# A nanobody against a YCII-related domain-containing protein

The starting design was a 120-residue nanobody (VHH) that lay against a YCII-related domain-containing protein, with its CDR3 running alongside a target strand. Nothing was measured in the laboratory: all structures and effects on binding were computed.

Target sequence: MSTYCVEYVYDDRDDRRSEVRPEHREFLKGLLARDVLLASGPWVGPPSPEPAGGAAAGALLVLRGDSPEGVLAVLDQDPFRREGLVTERVVRRWDPVIGPWS

Starting design: QVQLQESGGGLVQPGGSLRLSCAASGFTISKATMYWVRQAPEKGLEWVSTILPGSGFTYYKDSVKGRFTVSRDNAKNTLYLQMNSLKPEDAAQYYCAADAPRGLIERRYRGQGTQVTVSS

This is the structural model for those sequences.
């Protein structure tokens, strides 16, 4: 069991994402209760320095799993995936050497 | 390289049927989340249907449920959309899209589309 960081990039349907967010949060709370999810949250504001043309909205998720493929398979059940609201997912193994998850 | 090529569009009367195809290359279709989206004149892209990798569980926009069926043929690496009971509001350019993994990044690819016209 390893720790993985997953970065979501959202499309521009902000209003639809807000409508689905309660269901999305219930899905994530379920993962949290099973110790699969460690943390999740949207980016607040653009990156620094801000890229030309702006930055799409997104989120960071931190999960436990056995492989990047397994983590993505779990997240395929995210209600945000049903309608393709997430246009890109970047998954990387992360070693939390310092902090409460080490 | 990832490519998606749609076909099967055309002119149909209201109540008619069409079957769209999307031939995929550069990735294995059963390992990607596949989508149908559409765009009518002067409108944004509208999600129509999704089929998940592996299990093949499907989702549909409410207005097309019971009329449209998404499916895939893994041996042909091809996605399909069967459209029955077509209505004038279904007329649009239909696009196939895939969330295909490339190393550490899963990114969306989209084809050039195929036109569906529903004449009165």
């Amino acid at each position: 069991m390893s720790t993985y960081c997953v970065e979501y990039v959202y499309d521009d349907r902000d209003d639809r994402r807000s409508e689905v967010r309660p269901e999305h949060r219930e899905f994530l709370k379920g993962l949290l209760a099973r110790d699969v999810l460690l943390a999740s949250g949207p980016w607040v504001g653009p990156p620094s320095p801000e890229p030309a043309g702006g930055a799409a909205a997104g989120a960071l998720l931190v999960l436990r799993g056995d492989s990047p493929e397994g983590v993505l398979a779990v997240l395929d059940q995210d209600p945000f995936r049903r309608e393709g609201l997430v246009t890109e997912r970047v998954v990387r193994r992360w070693d939390p050497v310092i902090g409460p998850w080490s | 390289q990832v490519q998606l090529q749609e076909s099967g569009g055309g002119l149909v009367q209201p109540g008619g049927s069409l079957r769209l195809s999307c031939a995929a290359s550069g990735f294995t279709i059963s390992k990607a989340t596949m989508y149908w989206v559409r765009q009518a004149p002067e409108k944004g892209l509208e999600w129509v249907s999704t089929i998940l990798p592996g299990s093949g569980f499907t989702y549909y926009k409410d207005s097309v449920k019971g009329r449209f069926t998404v499916s895939r043929d893994n041996a042909k690496n091809t996605l399909y959309l069967q459209m029955n009971s077509l209505k004038p509001e279904d007329a649009a350019q239909y696009y196939c899209a895939a969330d295909a993994p490339r190393g550490l990044i899963e990114r969306r690819y989209r084809g050039q589309g195929t036109q569906v016209t529903v004449s009165s």

Numbering is sequential along each chain and follows no antibody scheme. In CDR3, Leu104, Glu106 and Arg108 paired backbone to backbone with target Val91, Arg89 and Thr87, while Asp99, Glu106 and Arg107 formed salt bridges. Binder Thr33, Tyr35, Trp47, Thr50 and Tyr59 met the end of a neighbouring target helix and the turn after it, from Arg81 to Gly84.

## CDR1 and the CDR3 strand

The first design changed binder tyrosine 35 to phenylalanine and arginine 107 to glycine. Tyr35, in CDR1, had rested against target Glu83 and Gly84, and Arg107 had formed a salt bridge with target Glu88. Predicted binding strength was far lower than for the start, which remained the running best. No reliable pose emerged. Losing the salt bridge and loosening the strand with glycine could explain this, although the mutations were not separated here.

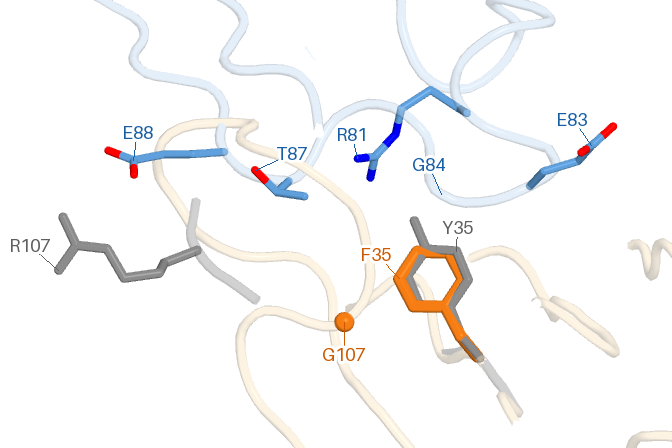
Tyrosine 35 to phenylalanine and arginine 107 to glycine, overlaid on the earlier pose, with old side chains gray, new ones orange and target residues, including Glu83, Gly84 and Glu88, blue. Here and below, any dashes link polar atoms that lie close in one sampled model; only those that persist from model to model count as bonds in the text.

Aspartate 99 to glycine was paired with leucine 104 to tyrosine, both in CDR3. Asp99 had formed a salt bridge with target Arg81, and Leu104 a backbone hydrogen bond with target Val91. According to the prediction, the variant bound far worse than the running best. Its placement was uncertain, perhaps because Arg81 lost a charge partner or because the strand accommodated an aromatic ring poorly.

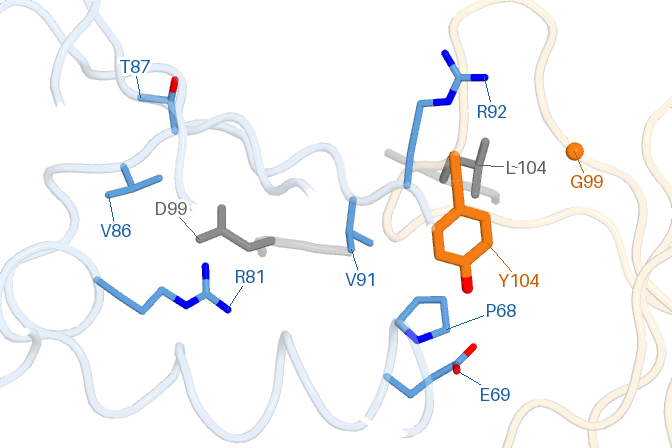
Leucine 104 to tyrosine and aspartate 99 to glycine, with target Arg81, Val91 and Arg92.

Another design took tyrosine 35 to aspartate and leucine 104 to phenylalanine, altering the residues that met target Glu83 and Gly84, and Val91, respectively. It showed much poorer predicted binding. The contacts could not be resolved. A carboxylate near Glu83 might have been repelled, but the bulkier residue at 104 could also have contributed.

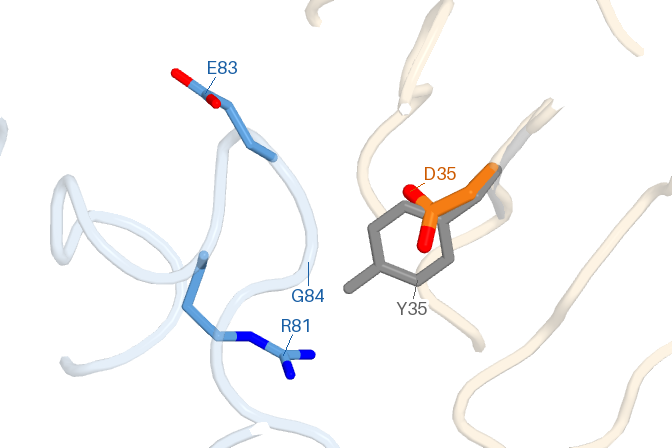
Tyrosine 35 to aspartate, overlaid on the earlier pose near target Glu83 and Gly84.

## Around target Asp76 and Arg81

Binder glutamate 106 to arginine was tried alone. Glu106 had lain against target Arg89 and bridged its charge and that of Arg81, despite sitting near the acidic Asp76. With arginine in place, the binder was predicted to underperform the running best by a wide margin. It found no settled position, probably because a positive charge now faced the target's arginines.

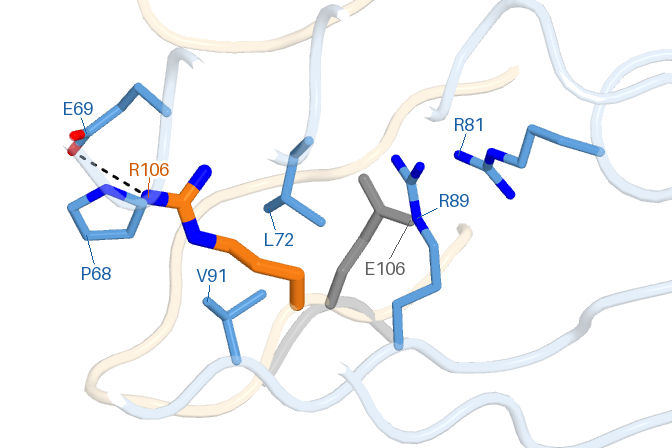
Glutamate 106 to arginine, with target Leu72, Arg81 and Arg89.

In CDR2, proline 53 to tyrosine replaced a residue that had only grazed target Asp76. Binding was computed for this variant, and the result was a loss relative to the running best. No dependable pose was available to explain it. The large ring may have fitted poorly, or the loop may have relied on proline's rigidity.

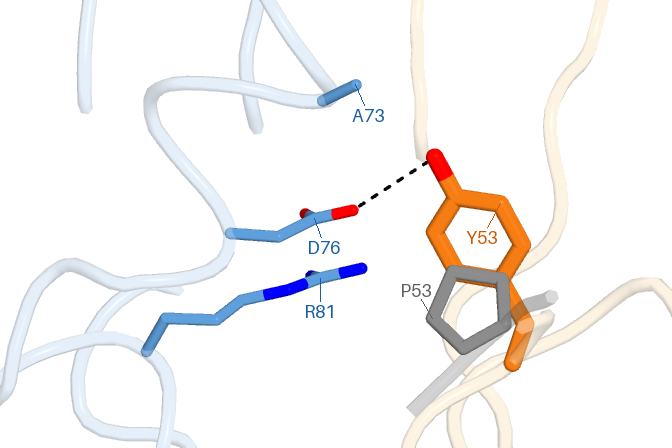
Proline 53 to tyrosine, with target Ala73, Asp76 and Arg81.

Glutamate 106 to aspartate kept the charge that had paired with target Arg81 and Arg89, on a side chain shorter by one carbon. Modelled binding strength was far lower than for the running best. The binder could not be placed with confidence. Charge alone therefore seemed insufficient, and glutamate's reach was probably needed as well.

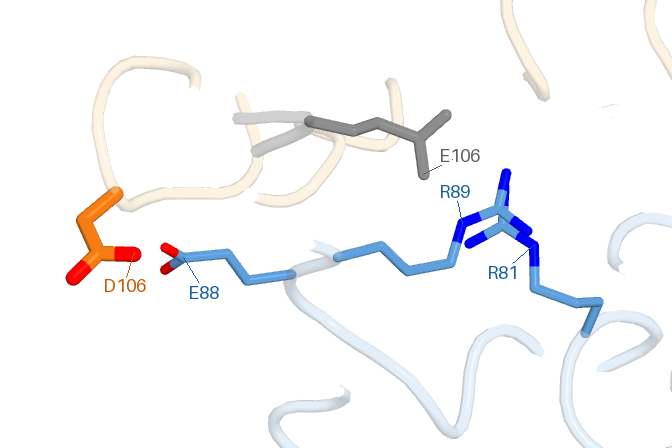
Glutamate 106 to aspartate, overlaid on the earlier pose near target Arg81 and Arg89.

## CDR1, CDR2 and position 104

Tyrosine 35 to phenylalanine was combined with leucine 104 to valine. The tyrosine had touched target Glu83 and Gly84, and the leucine had paired with target Val91. According to the prediction, this variant bound about as well as the running best, and it was not carried forward. Phe35 kept the Gly84 contact, Val104 kept the backbone bond, and binder Pro53 settled against target Asp76. Apparently neither the tyrosine hydroxyl nor leucine's full length was essential.

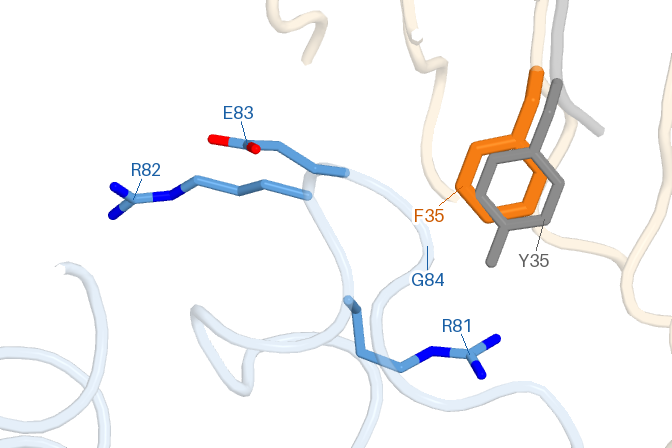
Tyrosine 35 to phenylalanine, with target Arg81 to Gly84.

Phenylalanine 57 to isoleucine altered a CDR2 residue that had made no consistent contact with the target. The variant showed better predicted binding and became the running best. Ile57 brushed target Gln77, and binder Pro53 rested against target Asp76. The smaller side chain may have eased the loop's fit, but the contacts explained little, since the same Pro53 contact had brought no gain in the preceding design.

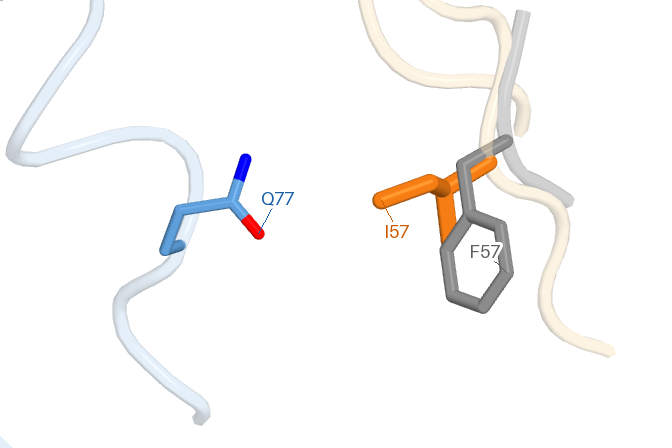
Phenylalanine 57 to isoleucine, with target Gln77.

On the Ile57 background came threonine 50 to glutamate and leucine 104 to phenylalanine. Thr50, in CDR2, had hydrogen-bonded to the backbone of target Arg82, and Leu104 to that of Val91. With both mutations in place, the binder was predicted to fall far short of the running best. Its pose was unresolved. Glutamate cannot donate a hydrogen bond as threonine's hydroxyl does, which may have mattered, as may the ring at 104.

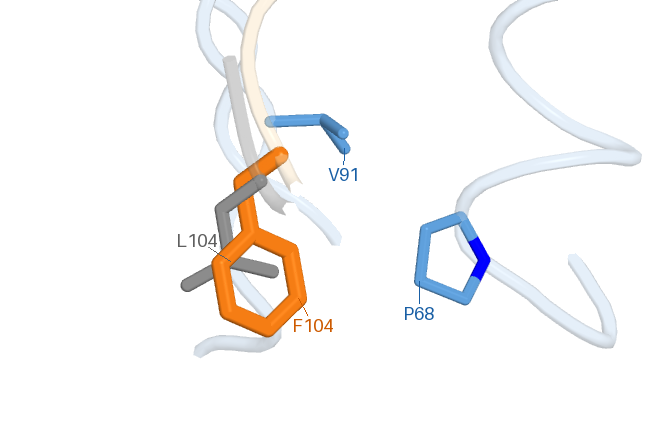
Leucine 104 to phenylalanine, with target Pro68 and Val91.

## The target's turn and strand

Binder arginine 108 to histidine came next. Arg108 had hydrogen-bonded to the backbone of target Gly84 and Val86, lain against Gly84 and Thr87, and paired its own backbone with Thr87, all near the like charge of target Arg13. The computed result for binding was a large loss relative to the running best. No trustworthy pose remained. Histidine was probably too short to reproduce arginine's hydrogen bonds into the turn.

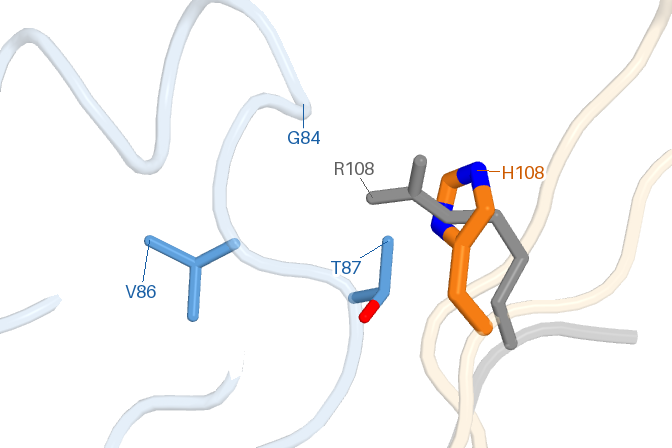
Arginine 108 to histidine, with target Gly84, Val86 and Thr87.

Isoleucine 57 to threonine and arginine 108 to isoleucine changed both the light contact with target Gln77 and the residue bonded to the turn. Predicted binding strength was far below that of the running best. The arrangement of the complex was uncertain. Isoleucine's side chain cannot form hydrogen bonds, which made position 108 a plausible cause, though the effect of Thr57 was unknown.

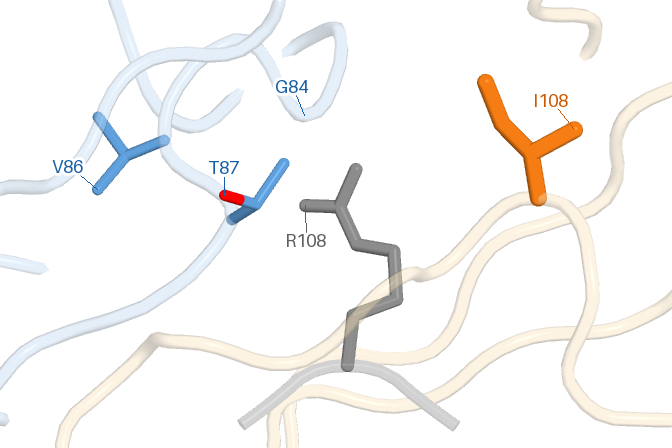
Arginine 108 to isoleucine, overlaid on the earlier pose near target Gly84, Val86 and Thr87.

Arginine 107 to glycine was then made alone, removing the side chain that had leaned on target Glu88 and paired with its charge. According to the prediction, the variant bound far worse than the running best. It had no reliable pose. This mutation was thus sufficient for a large loss, presumably through the missing salt bridge, a more flexible strand, or both.

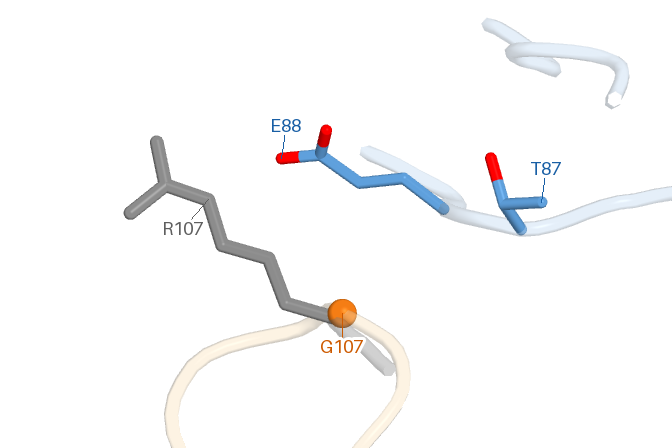
Arginine 107 to glycine, with target Thr87 and Glu88.

Aspartate 99 to glycine returned alongside isoleucine 105 to threonine. Asp99 had paired with target Arg81, and Ile105 had nestled against target Glu88 and Val90. The variant showed much poorer computed binding. Its contacts could not be assigned. It gave up an acidic group and some nonpolar surface together, and either could have been responsible.

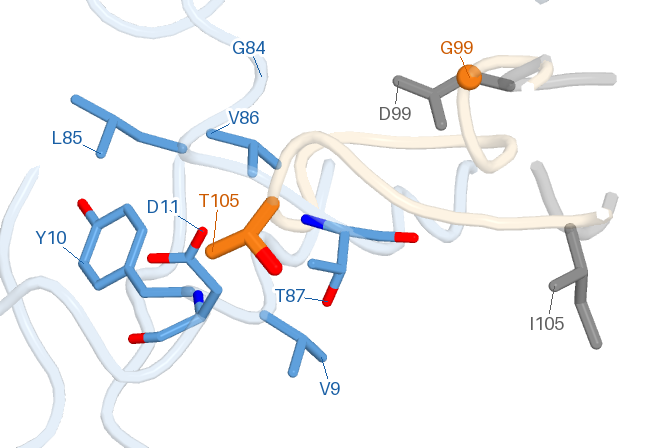
Isoleucine 105 to threonine and aspartate 99 to glycine, overlaid on the earlier pose, with target Val9 to Asp11 and Gly84 to Thr87.

## The CDR loops along the target helix

Tyrosine 35 to aspartate was tried with isoleucine 57 to leucine. In the running best, Tyr35 had covered target Gly84 and Ile57 had skimmed target Gln77. With these mutations in place, the binder was expected to underperform the running best badly. No clear pose was found. Replacing a ring with a short acid seemed a likelier cause than exchanging similar hydrophobic residues, although neither was tested alone.

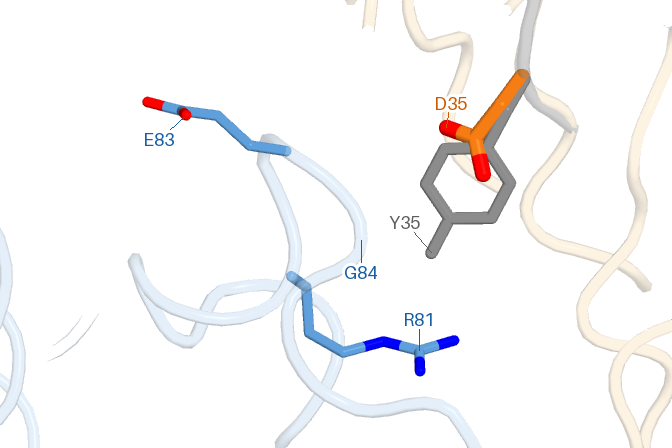
Tyrosine 35 to aspartate, overlaid on the earlier pose near target Arg81, Glu83 and Gly84.

Leucine 52 to asparagine, in CDR2, came with alanine 100 to valine, in CDR3. Leu52 had lightly touched target Asp76 and Gln77, while Ala100 had no persistent target contact. The computed result for binding was a gain over the running best, and both mutations were carried forward. Asn52 only grazed Asp76, and Val100 still made no steady contact, so the contacts did not explain the gain. Valine might have helped hold CDR3 in shape.

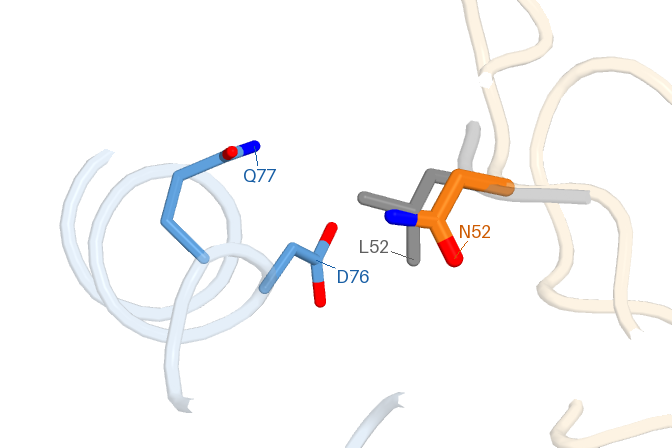
Leucine 52 to asparagine, with target Asp76 and Gln77.

Tyrosine 35 to asparagine and leucine 104 to aspartate replaced the ring on target Gly84 and the residue paired with target Val91. Modelled binding strength was far lower than for the running best. The binder's position was left in doubt. Small polar side chains may have suited these sites poorly, since asparagine offers little packing surface and aspartate tends to disfavor strands.

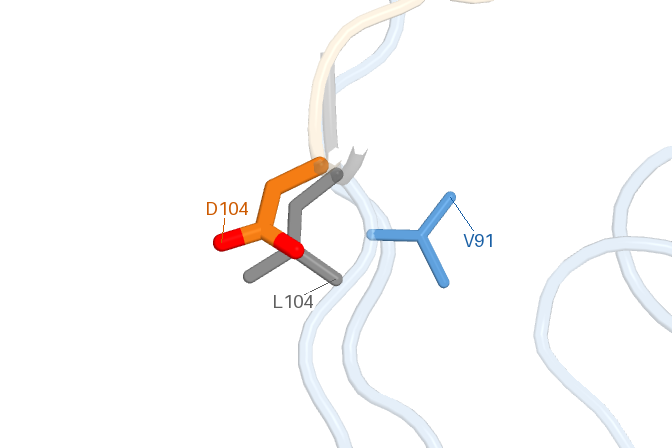
Leucine 104 to aspartate, with target Val91.

Asparagine 52 to leucine restored the original CDR2 residue, together with proline 101 to leucine in CDR3. Asn52 had just reached target Asp76, and Pro101 had made no lasting contact. According to the prediction, the variant bound better than the running best, which it replaced. Leu101 lay against target Leu72, Leu52 again brushed Asp76 and Gln77, and binder Arg108 came near the like charge of target Arg81. The new hydrophobic contact was a plausible source of the gain, though no design tested Leu101 alone.

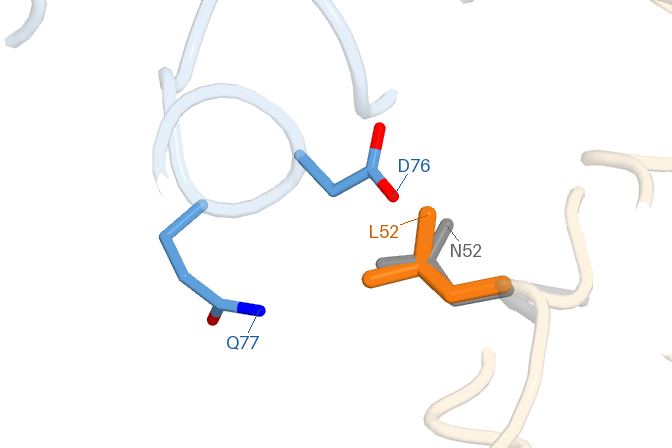
Asparagine 52 to leucine, with target Asp76 and Gln77.

## From the helix end to the strand

Tyrosine 35 to glutamate was combined with tyrosine 59 to tryptophan, in CDR2. The old rings had rested on target Gly84 and Arg82, respectively. The variant showed much poorer predicted binding. Trp59 still lay against Arg82, but Glu35 made only glancing contact with Arg81 and Gly84. Elsewhere, binder Arg107 lost its packing against target Glu88, and binder Arg108 was no longer close to target Arg13. Losing the ring at 35 was the likelier cause, although tryptophan could have contributed.

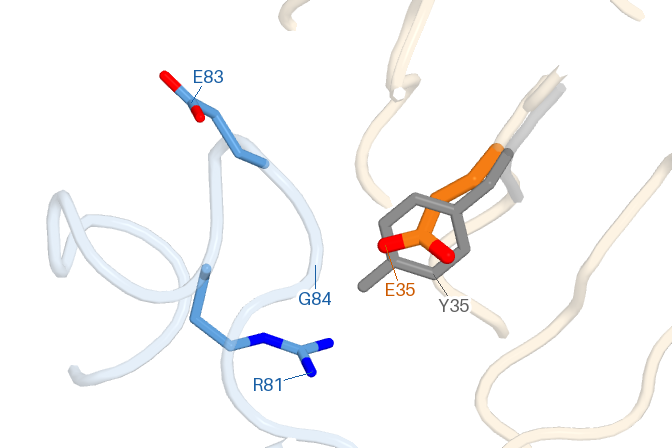
Tyrosine 35 to glutamate, with target Arg81, Glu83 and Gly84.

Isoleucine 105 to arginine and arginine 108 to tryptophan altered the side chain lying on target Glu88 and Val90 and the one bonded to target Gly84 and Val86. With both in place, the binder was predicted to trail the running best by far. No convincing pose emerged. Tryptophan probably could not replace arginine's hydrogen bonds, and a charge at 105 may have been ill suited to Val90.

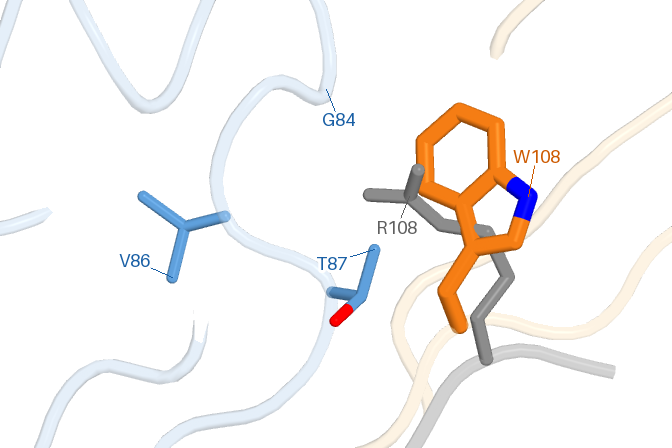
Arginine 108 to tryptophan, with target Gly84, Val86 and Thr87.

## The whole interface

The best design overall carried phenylalanine 57 to isoleucine, alanine 100 to valine and proline 101 to leucine, with position 52 back at leucine. Its predicted binding was far better than that of the start, and its interface was modelled with confidence.

Final design: QVQLQESGGGLVQPGGSLRLSCAASGFTISKATMYWVRQAPEKGLEWVSTILPGSGITYYKDSVKGRFTVSRDNAKNTLYLQMNSLKPEDAAQYYCAADVLRGLIERRYRGQGTQVTVSS

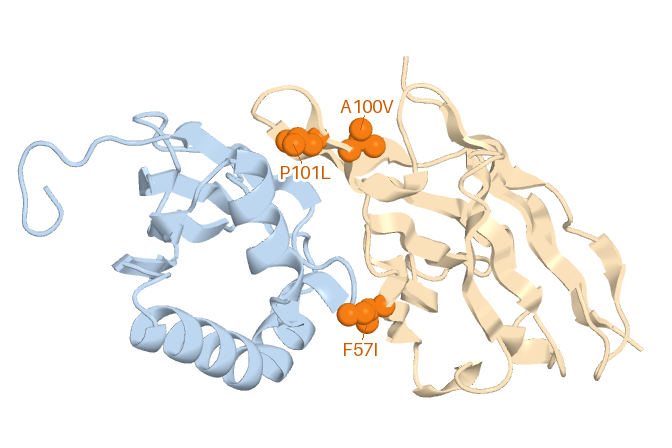
The final complex, with the target pale blue, the binder pale orange and the side chains that differ from the start as orange spheres.

The predictions favored a binder whose CDR3 paired with the target strand from Thr87 to Val91 and complemented the charges around it. Single mutations gave the clearest support to glutamate at binder position 106, reaching target Arg81 and Arg89, arginine at 107 against Glu88, and arginine at 108 bonding to the backbone of Gly84 and Val86.

Paired mutations suggested, less directly, an aromatic ring at binder position 35 over target Gly84, threonine at 50 for the Arg82 backbone, aspartate at 99 for Arg81, leucine or valine at 104, and isoleucine at 105 against Val90. At the binder's rim, the predictions favored proline at 53, isoleucine at 57 and, tentatively, valine at 100 with leucine at 101 reaching target Leu72.

They disfavored shortening Glu106 or reversing its charge, glycine at 107, tyrosine at 53 and every replacement tried for Arg108. Designs with an acid or asparagine at 35, glycine at 99, or an aromatic residue or aspartate at 104 also fared poorly, though each carried a second mutation.